# Mutations of a minibinder directed at a bacterial putative phosphatase

An aspartate on a helix of the target, hydrogen bonded to tyrosines of the binder, was the most distinctive residue of this site. The target was a putative phosphatase from bacteria, possibly a single domain of it, and the binder was a 65-residue minibinder.

Target sequence: MNYEYLVFDLDGTISDPKAGITQSINYALEHHHFDPFPLDELSRFIGPPLDKTFAELTRSNDPVLIASLVEKYRERYGDIGFSENILYDGIESTLTTLHERQCCKLGVCTAKRGDFAVRILDMFGLLELFSFVNGAEIGVDKWQQLENLLNDGVINRNAIMIGDRAYDLHAANHNQLDCAGVLWGYGSRAELEKEHPSHILNHPEELLTLIPL

Starting binder sequence: MEALYRLLARNPALQSMGFEPRPDGRSIIRVVFDGREYELEYGNRASVRRAVEAIAAHDAERRAA

In silico complex, binder last:
Amino acid sequence: MNYEYLVFDLDGTISDPKAGITQSINYALEHHHFDPFPLDELSRFIGPPLDKTFAELTRSNDPVLIASLVEKYRERYGDIGFSENILYDGIESTLTTLHERQCCKLGVCTAKRGDFAVRILDMFGLLELFSFVNGAEIGVDKWQQLENLLNDGVINRNAIMIGDRAYDLHAANHNQLDCAGVLWGYGSRAELEKEHPSHILNHPEELLTLIPL
Amino acid sequence: MEALYRLLARNPALQSMGFEPRPDGRSIIRVVFDGREYELEYGNRASVRRAVEAIAAHDAERRAA
């Protein structure tokens, strides 16, 4: 099968955002008088939506508190956190090769707010490789993001969602799209296998196997 | 582009921002800010400046209301 669209998550799939995300989470927590967490304990929140992260970390569903935490997070993230980000080895060359082949289209579907996603891809010099960059809107989960992309004709059913977390793969499965789990990010093999992906990839160069010559 | 990113990063009125290449070779950034849609051409300094100026003016007007 030849996919027409390869749709990527950003965090933990294209780049490693750990420093920026985890330090910005603790910045927000401390300004709201919560104790910070060890950064390694925050790794499991790389990928999922930020409001769910703060609800869990504060053990509160108070929308006023969560909105305030998100605002403070974005203060640090917009200042420096977006740039505390490292491109995964092999991603740039692999995405460039896929783009140059012109046999598929590349897109980004991320839980991150769209302006940060565009800024990060621009910073890495990768933005123009993509046919679209789709970021999160308030109240929109990733399965809804993919559904909207399908309904708007941005992608079709011959698309594969590529991500490092069950959240990404679940969103694809909800929309009856193929999905690929990647092992170089933050999700475990066990987490990814529970979603029954069509592929599990060990290294970025293996993305080329999704689009055979 | 840096001025645009800084303007938007901490602004609660930003609703969406996306990237869309066009068949003519231009790359368009679409911004929805406080219910208005703005388009700018990626890599075009004049286009970016006009968008930043327009959004900043809109933001100032919004805050004064």

All structures and changes in binding were predicted by computation, and none was checked by measurement.

In the starting model, binder Tyr5 and Tyr42 met that aspartate, Asp122. Tyr5 also rested against target Val118 and Arg119, and Tyr42 against Leu127 and Glu128. The binder's first helix and the following loop engaged target Arg113, Phe116 and Glu75, while its first strand laid Met17, Phe19 and Pro21 along a surface that included Val118, Leu127, Val133 and Ser131. Each mutant was compared with its parent, the best design up to that point.

(1) The first mutant had tryptophan in place of Asn11, and it was predicted to be a far looser binder than the parent. Asn11, in a binder loop, had only grazed target Arg113, and the tryptophan found no lasting partner. The binder shifted, so that its Arg10 lost both packing and a salt bridge with target Glu75, and its Phe19 left target Val133. The loop may have been unable to house the bulky indole without disturbing the fit elsewhere. The mutation was dropped.

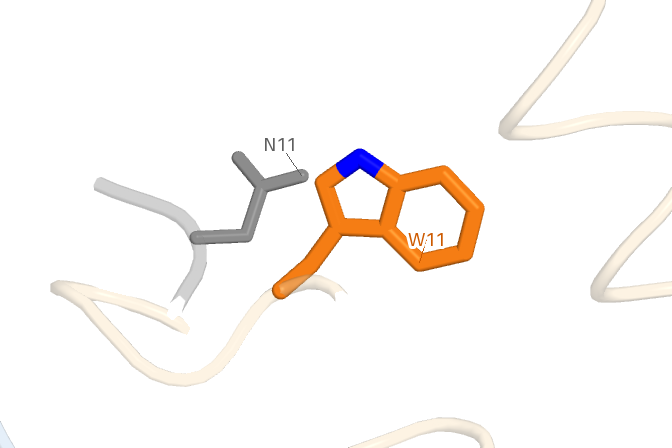
Tryptophan (orange) in place of Asn11 (gray), with the old binder laid onto the new pose and no target residue (blue in other close-ups) near enough to be drawn. Throughout, dashed lines are the polar contacts of just the one model drawn; the text goes by what most predictions agree on, which may be fewer bonds.

(2) Tyrosine in place of Leu8 and glutamine in place of Ser27 were computed against the parent, and the outcome was strongly negative for binding. Leu8, in the first helix, had hydrogen bonded through its backbone to target Arg113, and Ser27, in the second strand, had lain at the edge of target Glu128. The mutant could not be placed reliably on the target, so its contacts were unknown. Either larger side chain might have caused crowding, and neither was kept.

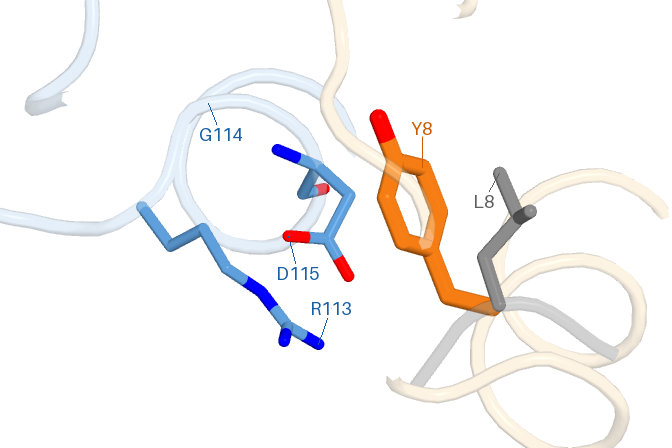
Tyrosine in place of Leu8, with the mutant laid onto the parent's pose beside target Arg113, Gly114 and Asp115.

(3) With alanine in place of both Arg6 and Ser27, predicted binding went down relative to the parent. Arg6, in the first helix, had brushed target Arg119, as Ser27 had brushed Glu128, whereas neither alanine kept a stable contact. The salt bridge from binder Arg10 to target Glu75 also disappeared. These peripheral side chains may have helped to settle the interface, although their effects were not separated. The parent was retained.

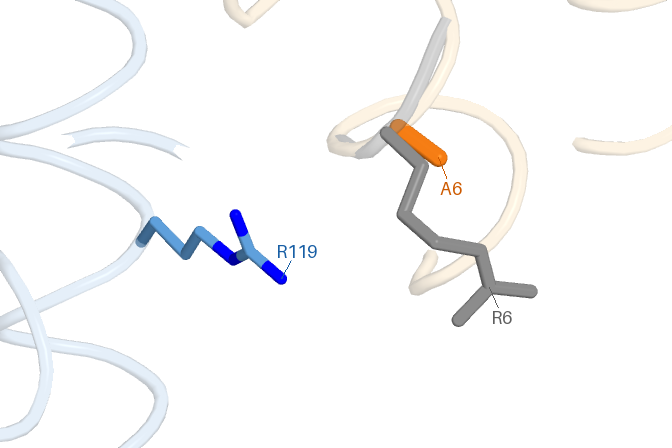
Alanine in place of Arg6, shown with target Arg119.

(4) The mutant with aspartate in place of Glu2 and histidine in place of Arg6 was about equal to the parent in predicted binding. Both mutations lay in the first helix. Aspartate, shorter by a methylene group, lost the salt bridge that Glu2 had made with target Arg119, while histidine kept the marginal contact of Arg6 with the same residue. Binder Arg10 again lost its salt bridge to target Glu75, which suggested that these ion pairs were not essential. Neither mutation was carried forward.

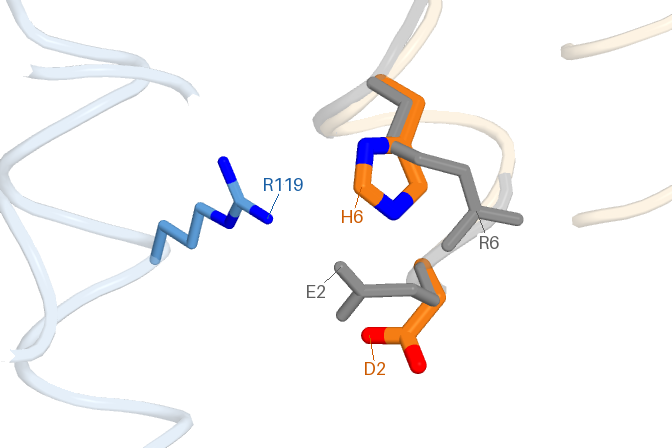
Aspartate in place of Glu2 and histidine in place of Arg6, shown with target Arg119.

(5) Aspartate in place of Gln15 was predicted to be beneficial for binding relative to the parent. This residue of the first strand made only glancing contact with target Glu137, both before and after the mutation. The contacts did not explain the gain, particularly as neighboring carboxylates would ordinarily repel. The Asp15 mutant became the parent.

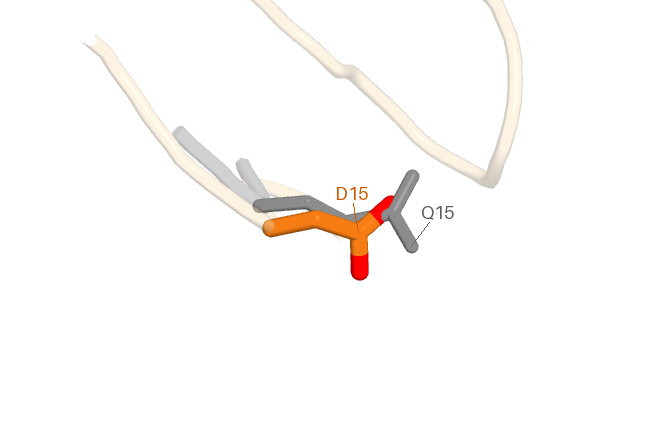
Aspartate in place of Gln15, with no target residue near enough to be drawn.

(6) Phenylalanine in place of Asp15 was evaluated with histidine in place of Phe19, and the resulting binder was predicted to be far looser than the parent. Asp15 had only skirted target Glu137, but Phe19 had lain against Leu127, Glu128 and Val133 and shared a backbone hydrogen bond with Val133. No dependable binding arrangement emerged for the mutant. A polar imidazole may have suited that largely hydrophobic patch poorly, although the favorable Asp15 was removed at the same time. Both mutations were discarded.

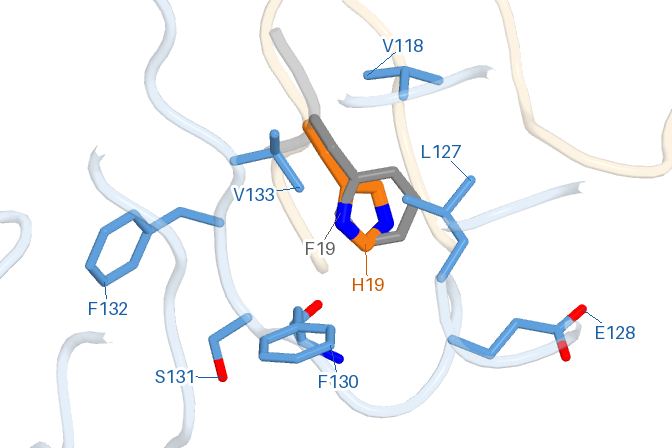
Histidine in place of Phe19, shown with target residues including Val118, Leu127, Phe132 and Val133.

(7) Asparagine in place of Met1 gave a computed outcome that was strongly negative for binding compared with the parent. The binder's N-terminal methionine had scarcely reached target Asp122, whereas asparagine formed a hydrogen bond to it. Elsewhere, binder Ser16 lost its packing against target Glu137. These changes did not readily account for so large a decline, but they showed that an added hydrogen bond need not improve a design. Met1 was kept.

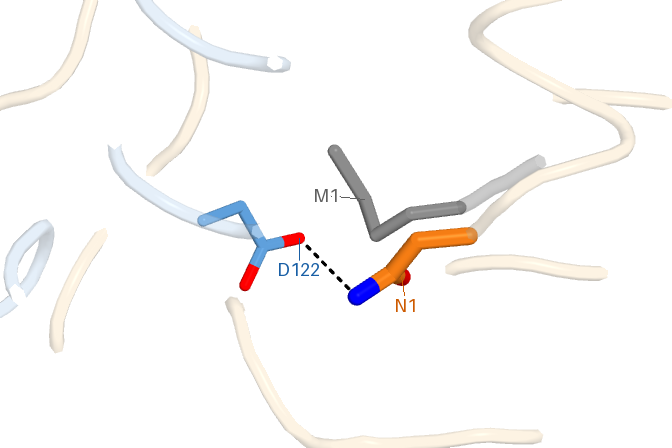
Asparagine in place of Met1, shown with target Asp122.

(8) With lysine in place of Pro21 and isoleucine in place of Val48, predicted binding rose far above that of the parent. Pro21, in the first strand, had simply rested on target Ser131. Lysine preserved that packing, added a main-chain hydrogen bond with the Ser131 backbone, and hydrogen bonded to the backbone of target Glu128. Proline lacks an amide hydrogen, so its replacement plausibly let the strand pair more fully with the target. Residue 48, in the second helix, made no persistent target contact in either form, but neither mutation was tested alone. Both were carried forward in the new parent.

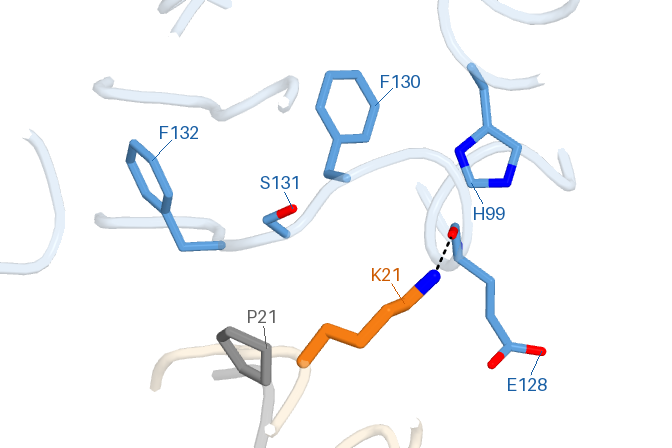
Lysine in place of Pro21, shown with target His99, Glu128, Phe130, Ser131 and Phe132.

(9) The mutant with methionine in place of Arg10 was essentially no different from the parent in modelled binding. In this parent the loop arginine lay against target Glu75 without a salt bridge, and methionine lay against both Arg74 and Glu75. An uncharged, flexible chain appeared to serve about as well as a positive one. The parent was unchanged.

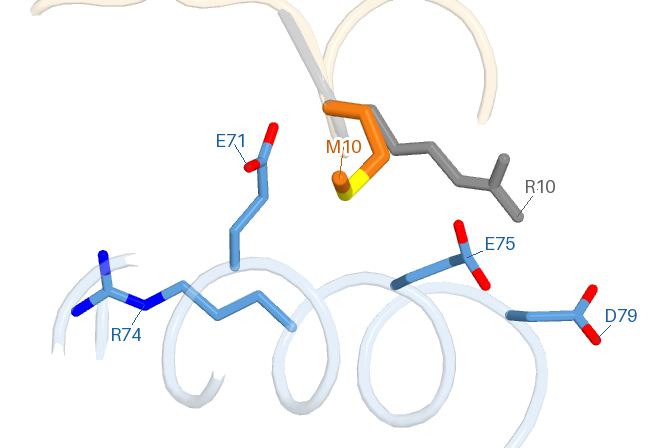
Methionine in place of Arg10, shown with target Glu71, Arg74, Glu75 and Asp79.

(10) Histidine in place of Arg10, together with alanine in place of Leu40, was expected to be about neutral for binding relative to the parent. Histidine kept the contact with target Glu75, extended it to Gly78 and hydrogen bonded to Asp79. Residue 40, in the third strand, had no regular contact with the target as leucine or as alanine. The added contacts brought no net advantage, and the pair was not adopted.

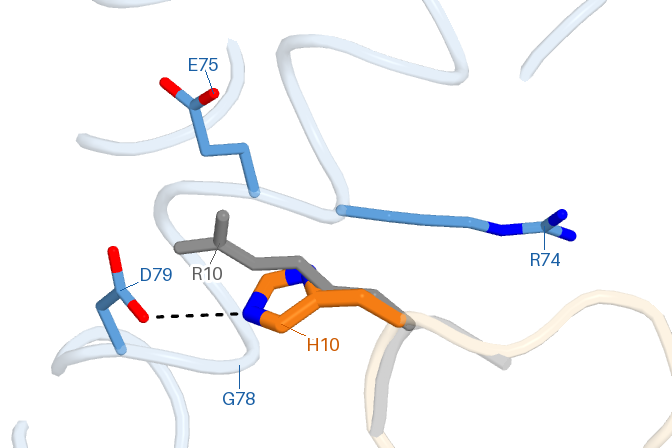
Histidine in place of Arg10, shown with target Arg74, Glu75, Gly78 and Asp79.

(11) Histidine in place of Met17 and methionine in place of Phe19 were evaluated together, and the mutant was predicted to bind far more loosely than the parent. His17 touched target Gly114, Asp115 and Val118, as Met17 had. Met19 kept the packing against target Leu127, Phe132 and Val133 and the backbone bond to Val133, and also reached Phe130 and Ser131. Binder Arg10 even gained a salt bridge with target Asp79, so lost contacts did not explain the result. A polar ring beside Val118, or the absence of a rigid aromatic ring at position 19, may have been responsible. The parent was retained.

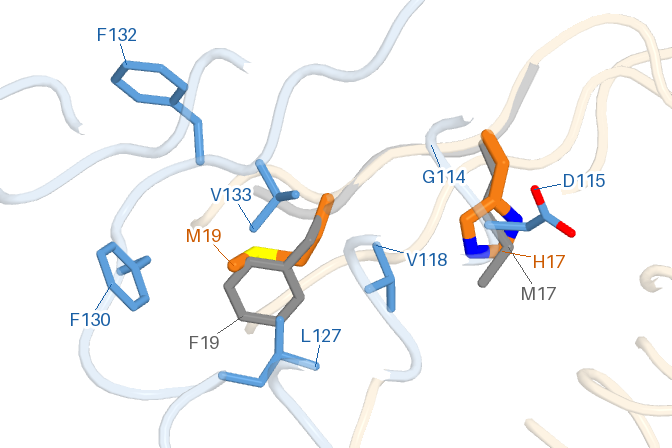
Histidine in place of Met17 and methionine in place of Phe19, shown with target residues including Asp115, Val118, Leu127 and Val133.

(12) Proline in place of Ala9 was computed against the parent, with a negative outcome for binding. Like alanine, it sat against target Phe116 and hydrogen bonded through its backbone to Arg113. However, binder Leu8 lost its own backbone bond to Arg113, and binder Tyr5 came away from target Val118. Proline cannot donate a helical hydrogen bond and probably distorted the first helix, displacing its neighbors. Ala9 was kept.

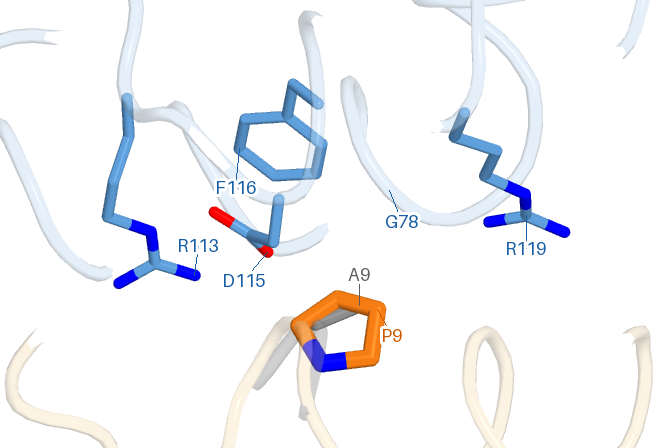
Proline in place of Ala9, shown with target Gly78, Arg113, Asp115, Phe116 and Arg119.

(13) With histidine in place of Arg10 as the only mutation, predicted binding stayed about level with the parent. Where arginine had touched target Glu75, histidine touched Glu75 and Gly78, this time without the hydrogen bond to Asp79. Comparison with mutant 10 suggested that neither that bond nor the alanine at binder position 40 had mattered much. Arg10 remained.

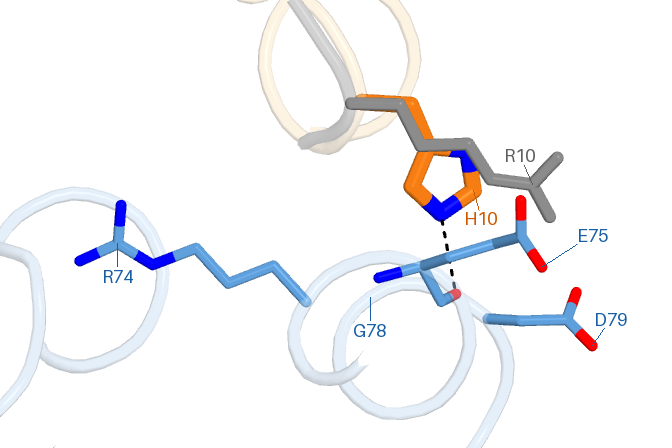
Histidine alone in place of Arg10, shown with target Arg74, Glu75, Gly78 and Asp79.

(14) The mutant with aspartate in place of Tyr5 and glutamate in place of Tyr42 was predicted to be a far weaker binder than the parent. The tyrosines, from the first helix and a loop, had hydrogen bonded to target Asp122 and between them covered Val118, Arg119, Leu127 and Glu128. The mutant yielded no trustworthy model of the complex. Removing the rings while bringing negative charge toward Asp122 and Glu128 probably exchanged packing for repulsion, although the share of each mutation was unknown. Both were rejected.

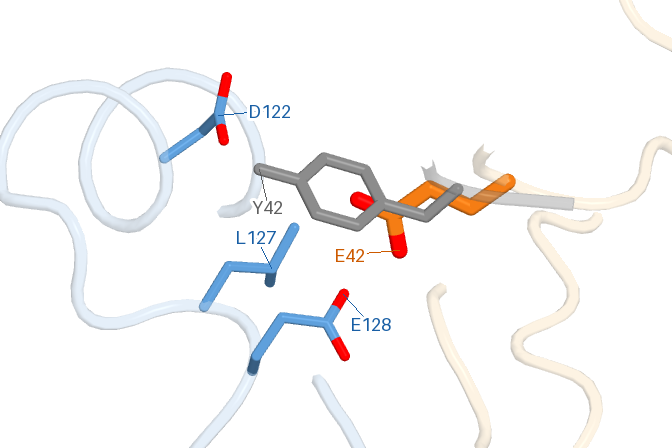
Glutamate in place of Tyr42, shown with target Asp122, Leu127 and Glu128.

(15) Phenylalanine in place of Met17 was predicted to be roughly neutral for binding relative to the parent. The ring occupied the same target surface as methionine, formed by Gly114, Asp115 and Val118. This strand position therefore seemed to accept nonpolar side chains of different shapes, and any penalty from histidine in mutant 11 was more likely due to polarity than to bulk. Met17 was retained.

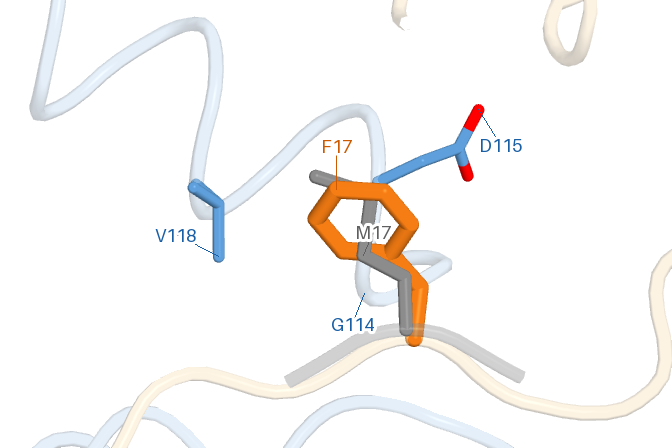
Phenylalanine in place of Met17, shown with target Gly114, Asp115 and Val118.

(16) Glycine in place of Glu20 produced a binder predicted to be about as tight as the parent. Either residue made only faint contact with target Ser131 and Phe132. Although it lay between the closely engaged Phe19 and Lys21 of the binder, the glutamate side chain seemed to contribute little, consistent with the alternating direction of side chains along a strand. The mutation was not kept.

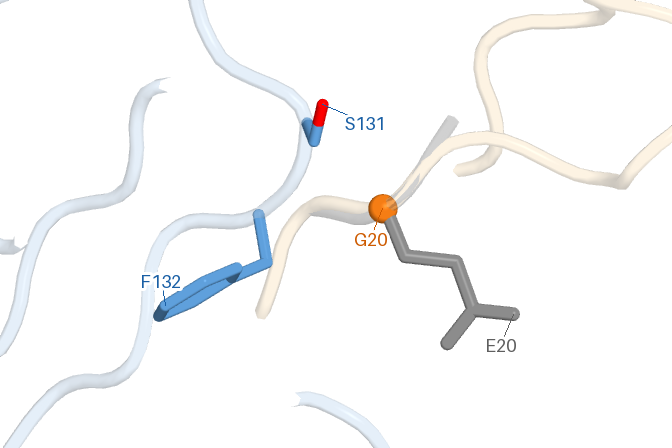
Glycine in place of Glu20, shown with target Ser131 and Phe132.

(17) Tyrosine in place of Phe19 and lysine in place of Glu20 were computed against the parent, and the outcome was essentially flat for binding. Tyrosine preserved the packing against target Leu127, Phe132 and Val133 and the backbone bond to Val133. It also contacted Phe130 and Ser131 and hydrogen bonded to the Phe130 backbone. Lys20 stayed peripheral, lightly touching target Val154 as well as Ser131 and Phe132. Keeping the six-membered ring apparently sufficed, with no evident gain from the hydroxyl. The parent was retained.

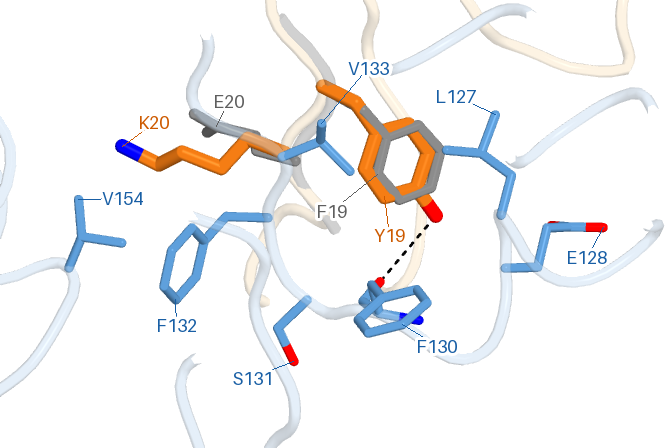
Tyrosine in place of Phe19 and lysine in place of Glu20, shown with target residues including Leu127, Phe130, Phe132, Val133 and Val154.

The best design overall was mutant 8, which carried aspartate in place of Gln15, lysine in place of Pro21 and isoleucine in place of Val48. It was predicted to bind far better than the starting design, and its interface was modelled with confidence.

Final binder sequence: MEALYRLLARNPALDSMGFEKRPDGRSIIRVVFDGREYELEYGNRASIRRAVEAIAAHDAERRAA

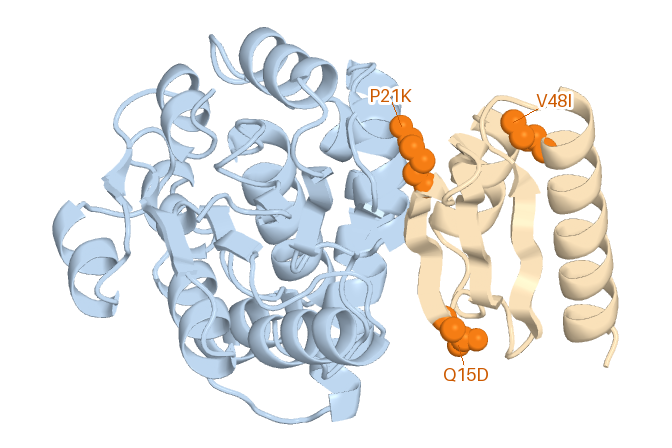
The whole final complex, with the target in pale blue, the binder in pale orange and the side chains that differ from the start as orange spheres.

Taken together, the predictions favored a binder that flanked target Asp122 with tyrosines at positions 5 and 42 and paired its first strand with the target backbone at Ser131 and Val133. Along that strand they favored methionine or phenylalanine at 17, phenylalanine or tyrosine at 19, and lysine over proline at 21, the last seen only together with Ile48. Aspartate was preferred at 15, for reasons the contacts did not reveal. They also favored an undistorted first helix, with the backbones of Leu8 and Ala9 presented to target Arg113. Binder positions 10 and 20 tolerated the replacements tried, and the salt bridges appeared dispensable.

The predictions disfavored asparagine at binder position 1, proline at 9 and tryptophan at 11. Among paired mutations, they disfavored acids in place of both tyrosines, combinations that put histidine at 17 or 19, and replacement of Ser27, which hydrogen bonded to target Glu128 in the final model, along with Arg6 or Leu8. Aromatic packing and backbone pairing appeared to count for more against this target than additional polar contacts at the rim.